Biochemist: The target is a putative pre-16S rRNA nuclease, possibly just one domain of it, and the design is a 67-residue minibinder.

Target: MSQSRVMGIDHGKKRVGLALSDPNCKHAFPLEAVAAKDRFKLLSRLQELVTEHGVGEVVVGLPLTMMGEVGPQAQKAQEFAERLRRKLGEGVSVELWDERLSSAQADRGRGAAVDSKDGTRDMMAAVVILQSFLDRKANR

Starting binder: QPPPKRYTLAELKELVKSGNPDSFSEIRRAYRQLRKSVPPSEMPELVKVMKELHKLYEAAYAREEAQ

Folding the sequences together gives this model.
Amino acid sequence: MSQSRVMGIDHGKKRVGLALSDPNCKHAFPLEAVAAKDRFKLLSRLQELVTEHGVGEVVVGLPLTMMGEVGPQAQKAQEFAERLRRKLGEGVSVELWDERLSSAQADRGRGAAVDSKDGTRDMMAAVVILQSFLDRKANR
Amino acid sequence: QPPPKRYTLAELKELVKSGNPDSFSEIRRAYRQLRKSVPPSEMPELVKVMKELHKLYEAAYAREEAQ
């Protein structure tokens, strides 16, 4: 019996990075990066991908400050997750995932001096977020 | 105890090219290491390799579902 796939999201300023799990929800893979500028186009694209890939759960990175507080970036991720949740409806769960539980925050800091124009770094951040979520589920 | 194996991007590409699902735990270890160690200029190639792996897993899954 196939399981619904999980999508991971890194909500960046310029681009939103996307990752997708395999059908058995064990491994995260890069999917694409989507421009963040036009909110309607972004949400429409995400709904298309969720439908196309049979996604049942979405995990959005929550970039807390080093002190564990909700700063401006985390607030934007929370707002994005809320809008996405309304767009996707009850058939797809949307959860925030503390990036300190993964290496996503440290990896982004390591590569901050180099900007990838093709969304590569955004996609890989999403992979790290999603893989952390999948690993925790496997250990339960 | 032996030191952890150090993977190159070329080795990861060969593991993925083999298409052997039994290699995925090794592929995952190699990917995690390379993600942290490859220079940013090589990250696009790493992404391409992982997308190829994803396609192989989806195809294998689809074949199993058809049976």
């Amino acid at each position: 019996m196939s399981q619904s796939r999980v999508m991971g999201i890194d909500h960046g300023k310029k681009r939103v990075g996307l990752a997708l799990s395999d059908p058995n929800c064990k491994h995260a893979f890069p999917l694409e990066a989507v421009a963040a500028k036009d909110r309607f186009k972004l949400l429409s694209r995400l709904q298309e991908l969720v439908t196309e890939h049979g996604v049942g759960e979405v995990v959005v990175g929550l970039p807390l400050t080093m002190m564990g507080e909700v700063g401006p970036q985390a607030q934007k991720a929370q707002e994005f997750a809320e809008r996405l949740r309304r767009k996707l409806g009850e058939g797809v769960s949307v959860e925030l995932w503390d990036e300190r539980l993964s290496s996503a925050q440290a990896d982004r800091g390591r590569g901050a001096a180099v900007d990838s124009k093709d969304g590569t770094r955004d996609m890989m951040a999403a992979v790290v977020i999603l893989q952390s979520f999948l690993d925790r589920k496997a250990n339960r | 105890q032996p030191p952890p194996k150090r993977y190159t991007l070329a080795e990861l590409k060969e593991l993925v090219k083999s298409g052997n699902p039994d290699s995925f735990s090794e592929i995952r270890r190699a990917y995690r290491q390379l993600r942290k160690s490859v220079p940013p200029s090589e990250m696009p190639e790493l992404v391409k390799v992982m997308k190829e792996l994803h396609k192989l897993y989806e195809a294998a899954y689809a074949r199993e579902e058809a049976q």

What is the site like?

Structural biologist: Target strand residues L20, F29 and P30 and helix residues T120, M123, M124 and V127 form a largely nonpolar surface, flanked by R5, H27 and R110. The binder meets it with its second and third helices. All structures and binding effects here are computed, with nothing measured in an assay. Each variant is built on and compared with the best design so far, the incumbent.

Biochemist: What does R35V+H54L+E58F do?

Structural biologist: In the second helix, binder R35 forms a salt bridge with target D107 and contacts R110, M124 and V128. In the third, H54 rests on target L20 and F29, while E58 pairs with target R5 and touches P23. The variant brings a large predicted loss, with no reliable placement on the target. Removing the charge pairs may contribute, but the mutations cannot be judged separately.

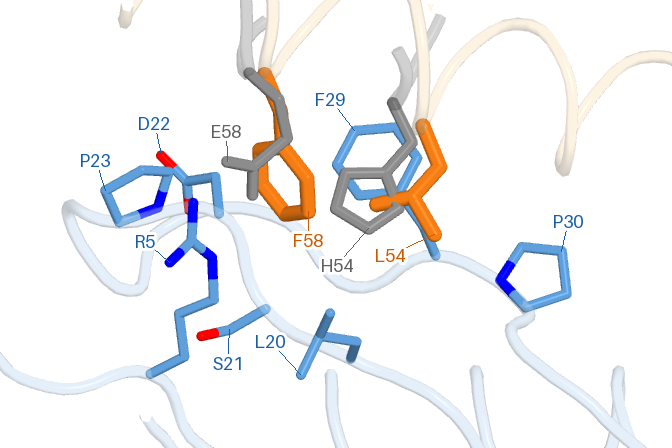
E58F and H54L near target R5, L20 and F29, with old side chains gray, new ones orange and target residues blue. These views use one predicted model apiece and draw its polar contacts as dashes; the description keeps to bonds found in a majority of the models.

Biochemist: And M50S?

Structural biologist: Binder M50, in the third helix, lies against target F29 and P30. Predicted binding is about unchanged, so methionine stays. Serine keeps only P30, while binder Y31 picks up target F29 and the A28 backbone, perhaps compensating.

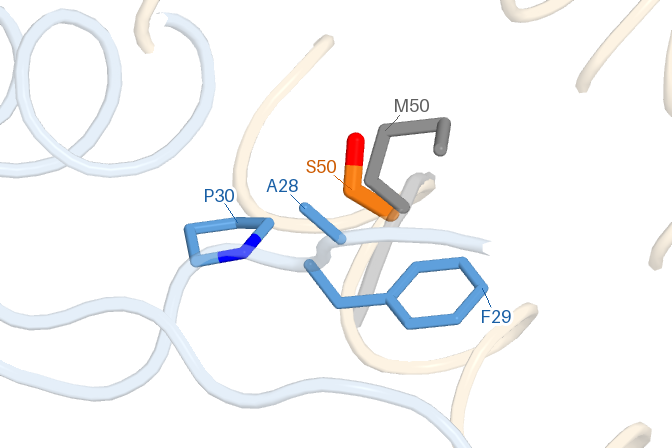
M50S beside target A28, F29 and P30.

Biochemist: What about its neighbor, with K51I?

Structural biologist: Binder K51 leans on target P30 and hydrogen-bonds to the L31 backbone. This variant is expected to be a weaker binder, and its position is uncertain. Isoleucine has no side-chain donor, which may cost that bond.

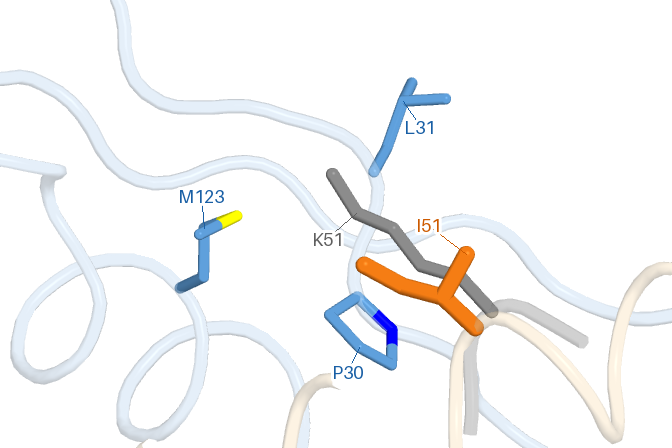
K51I with target P30, L31 and M123.

Biochemist: How does L46M fare?

Structural biologist: Binder L46, in the third helix, has no consistent target contact. The mutation gives a predicted gain and joins the incumbent. Methionine has no consistent contact either; elsewhere, binder Y61 reaches target N24 while some second-helix contacts disappear. A subtle repacking is possible, but the contacts offer no clear explanation.

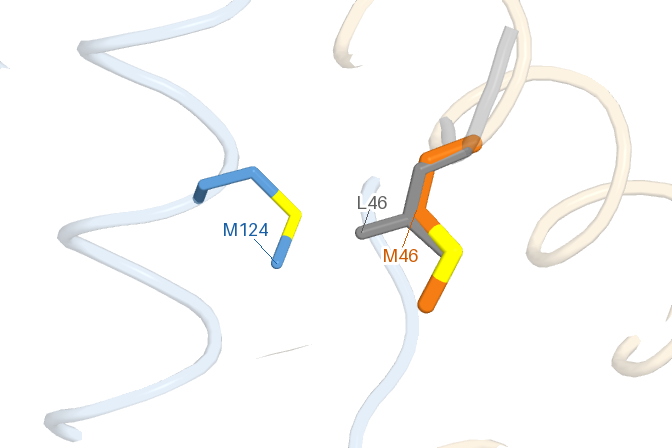
L46M shown with target M124.

Biochemist: What happens with M43R+M50I+E65R?

Structural biologist: Along the binder's third helix, M43 touches target T120 and M124, M50 now meets target P30, M124 and V127, and E65 grazes target M1. The predicted loss is large, and no dependable bound structure emerges. Arginine may be unwelcome beside nonpolar target M124, though any of the mutations could be responsible.

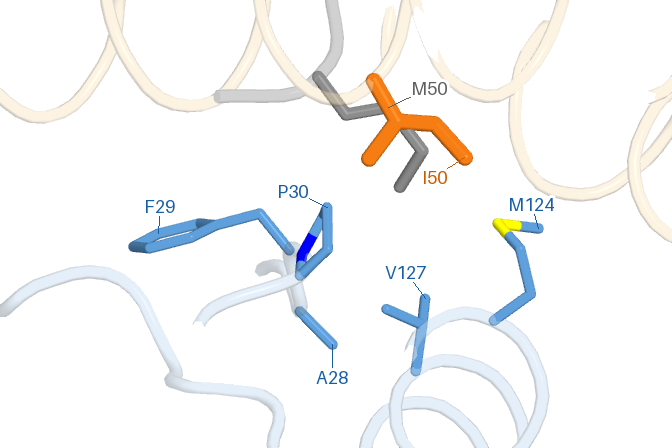
M50I among target P30, M124 and V127.

Biochemist: And removing a hydroxyl, with Y57F?

Structural biologist: Binder Y57, in the third helix, contacts target D22, H27 and F29, and hydrogen-bonds to H27. The variant is expected to be a stronger binder and becomes the incumbent, keeping L46M. Phenylalanine retains only F29, and binder P40 gains target A113. The contacts hardly explain this; perhaps the hydroxyl costs more to strip of water than its bond repays.

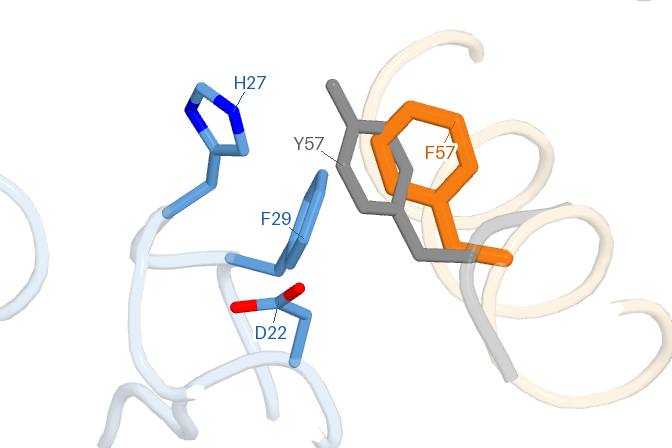
Y57F beside target D22, H27 and F29.

Biochemist: What does H54F do?

Structural biologist: Binder H54 sits against target L20 and F29. A large predicted loss follows, although phenylalanine touches the same residues. Histidine's smaller, polar ring may suit the nearby target backbone better.

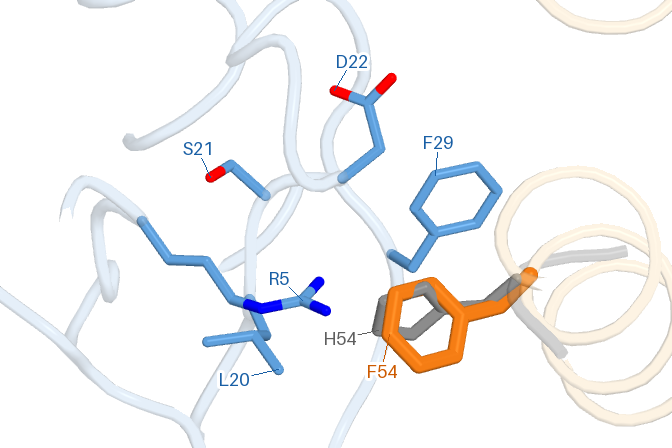
H54F with target L20, S21 and F29.

Biochemist: How about S37T+V38I+E58D?

Structural biologist: Binder S37 ends the second helix and brushes target R110, to which loop residue V38 makes a backbone hydrogen bond. Binder E58 engages target R5 and P23. This is expected to be a much weaker binder. Threonine still brushes R110, isoleucine loses the bond, and aspartate keeps the R5 salt bridge but leaves P23. Either missing contact could matter.

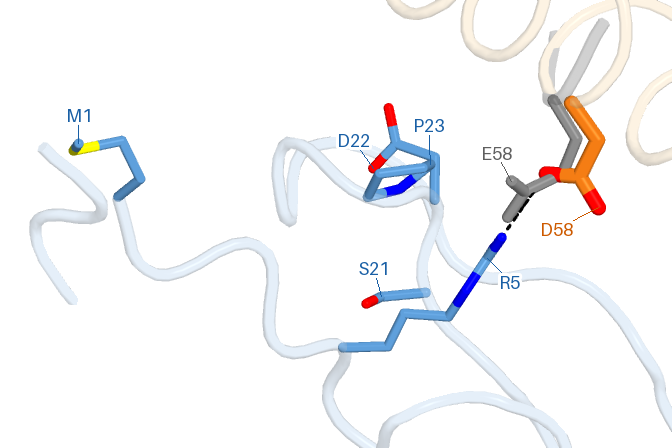
E58D near target R5 and P23.

Biochemist: And E58W?

Structural biologist: Binder E58 offers target R5 an opposite charge while resting on P23. Here there is a large predicted loss. Tryptophan lies against both, and binder H54 gains a hydrogen bond to R5, but the salt bridge is gone. Bulk apparently cannot replace that pairing.

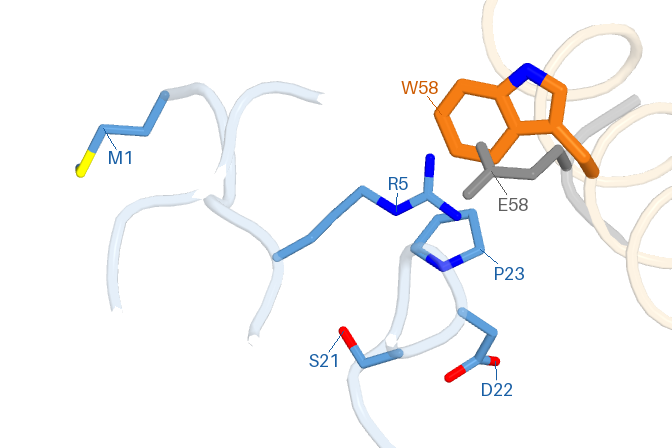
E58W beside target R5, D22 and P23.

Biochemist: What about H54I?

Structural biologist: The binder's histidine contacts target L20 and F29, and replacing it gives a predicted loss. Isoleucine keeps F29 but misses L20. As with phenylalanine, nonpolar character seems a poor substitute for histidine's shape and polarity.

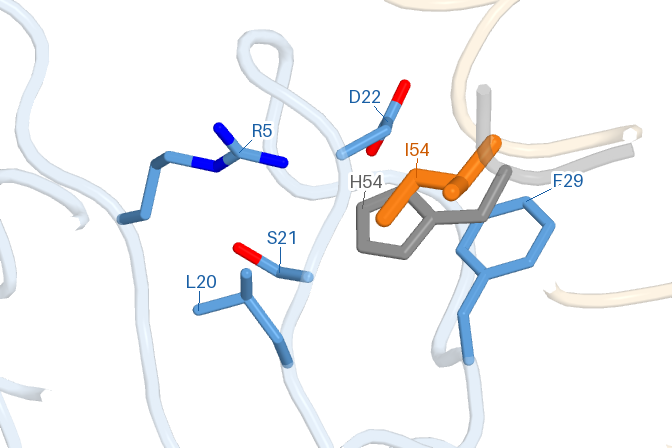
H54I near target L20, S21 and F29.

Biochemist: How does R35Y compare?

Structural biologist: In the incumbent, binder R35 only skims target R110 and Q131. Predicted binding stays about level, and arginine is retained. Tyrosine settles against target V128 and Q131, but binder M43 loses target T120 and M124, so the changes may cancel.

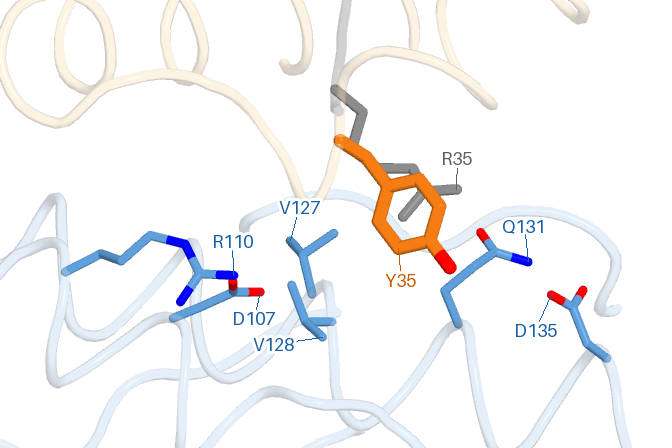
R35Y with target R110, V128 and Q131.

Biochemist: And V47T?

Structural biologist: Binder V47, in the third helix, nestles against target P30 and M124. The variant is expected to be a far weaker binder. Threonine holds only P30. Since it is about valine's size, the likely problem is a hydroxyl in nonpolar surroundings.

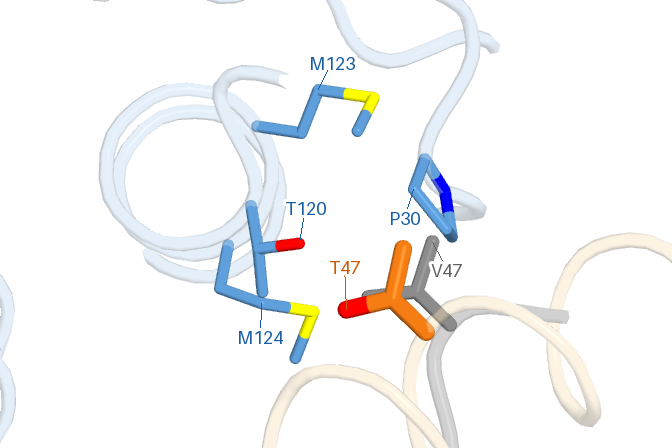
V47T among target P30, M123 and M124.

Biochemist: What comes of M43W+V47I+E65K?

Structural biologist: Binder M43 touches target T120 and M124, V47 touches target P30 and M124, and E65 has no regular partner. The predicted gain is large, and all three mutations enter the incumbent. Tryptophan spans target G111, R121 and M124; isoleucine reaches P30, T120, M123 and M124; lysine makes no lasting contact. Fuller coverage of the nonpolar patch is a plausible reason, though this variant cannot apportion credit.

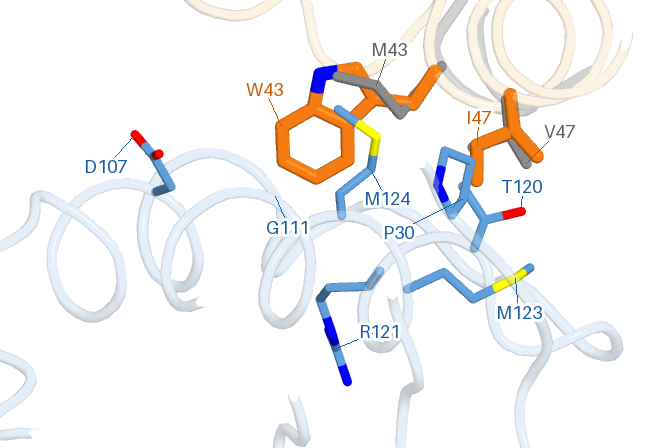
M43W and V47I with target P30, G111, R121 and M124.

Biochemist: What does R28H do?

Structural biologist: Binder R28, in the second helix, makes only glancing contact with target H27. The result is a predicted loss. Histidine meets target H27 and F29 and hydrogen-bonds to the A28 backbone, but binder Y31 loses F29, and R35 loses target V127 and Q131. The new contacts may displace more useful ones.

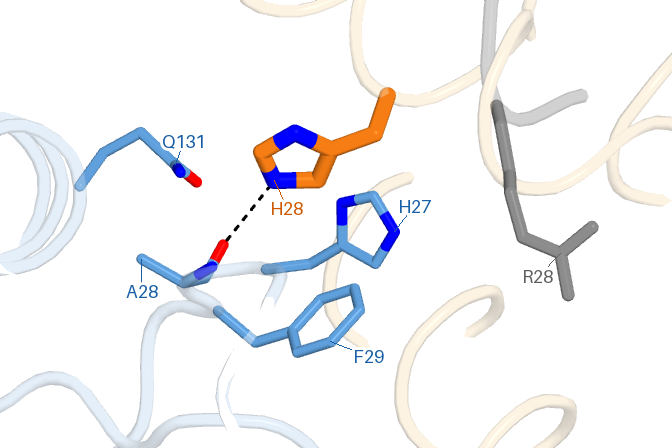
R28H beside target H27, A28 and F29.

Biochemist: And the reversion W43M?

Structural biologist: Binder W43 covers target G111, R121 and M124. With methionine back, the design is expected to be a weaker binder. Methionine touches target T120 and M124, while binder P40 loses target R110 and G111, and P44 loses T120. This isolates a contribution from tryptophan, which probably helps seat the start of the third helix.

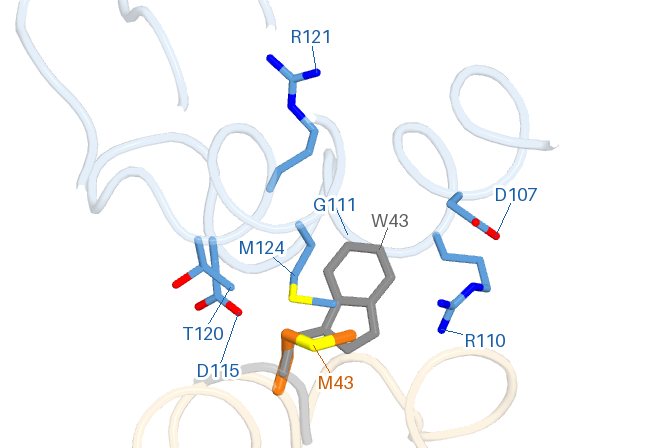
W43M near target G111, T120, R121 and M124.

Biochemist: What about E58D alone?

Structural biologist: Binder E58 lies along target R5 and P23, forming a salt bridge with R5. Shortening it causes a large predicted loss. Aspartate preserves the bridge but loses the packing, and binder I47, L53 and H54 each give up a contact. Reach seems to matter alongside charge, which could also account for the earlier variant containing E58D.

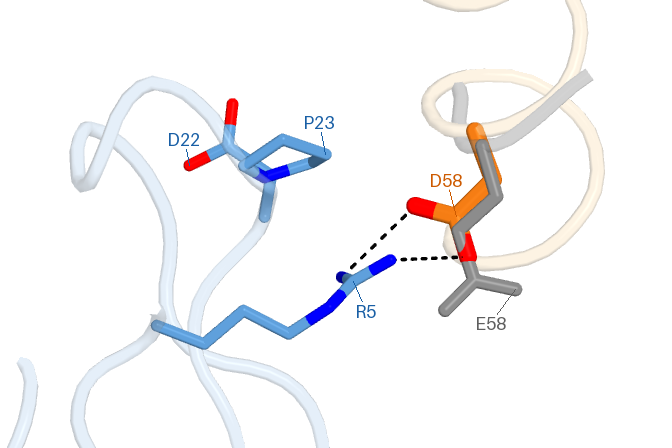
E58D with target R5, D22 and P23.

Biochemist: How does R32M fare?

Structural biologist: Binder R32, in the second helix, rests on target H27. This mutation carries a predicted loss. Methionine still touches H27, so the local contact does not explain it. Binder R35 loses target V127, M50 loses target M124 and H54 loses target D22, suggesting a wider shift.

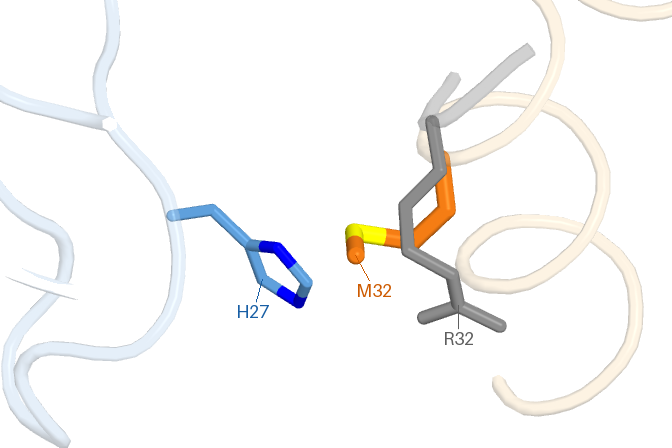
R32M beside target H27.

Biochemist: And R28E?

Structural biologist: Binder R28 scarcely reaches target H27. Reversing its charge leaves predicted binding much the same, so the incumbent stands. Glutamate forms a salt bridge with target K26 and a hydrogen bond to H27, which may merely replace interactions with water.

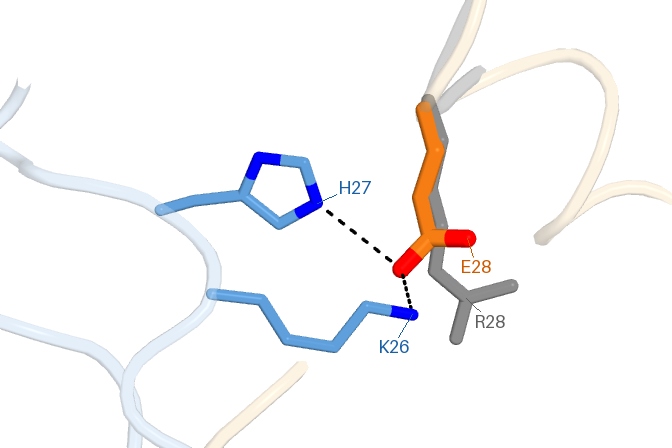
R28E near target K26 and H27.

Biochemist: Which design is best overall?

Structural biologist: The one carrying M43W+L46M+V47I+Y57F+E65K, with a large predicted gain over the start and a confidently modelled interface.

Final binder: QPPPKRYTLAELKELVKSGNPDSFSEIRRAYRQLRKSVPPSEWPEMIKVMKELHKLFEAAYAREKAQ

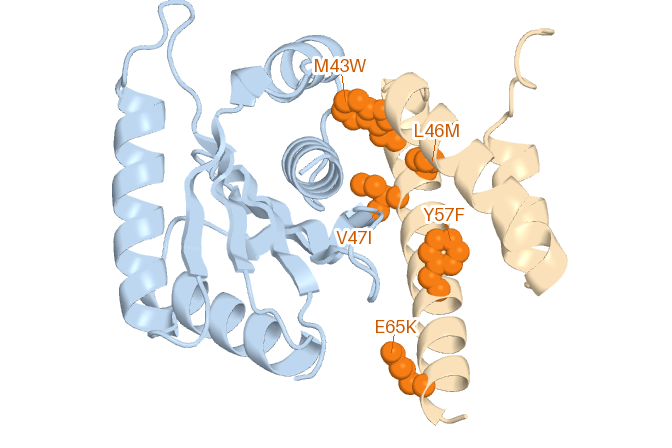
The final complex, with the target pale blue, the binder pale orange and side chains that differ from the start as orange spheres.

Biochemist: What does this target want from a binder?

Structural biologist: The predictions favor a third helix that covers the nonpolar surface. That means tryptophan at binder position 43 against target G111, R121 and M124, a nonpolar residue such as isoleucine at 47 against target P30 and M124, and phenylalanine at 57 against target F29. Methionine is favored at 46, apparently indirectly.

They also favor keeping particular polar binder residues: K51 for the target's L31 backbone, H54 against target L20 and F29, with a hydrogen bond to the S21 backbone in the final design, and E58 for both target R5 and P23. On the second helix, binder Y31, R32 and R35 lend support, while R28E, R35Y and, on the third helix, M50S are roughly neutral where tried.

The predictions argue against a hydroxyl at binder position 47, histidine at 28, methionine at 32, a shorter acid at 58, and hydrophobic replacements at 51, 54 or 58.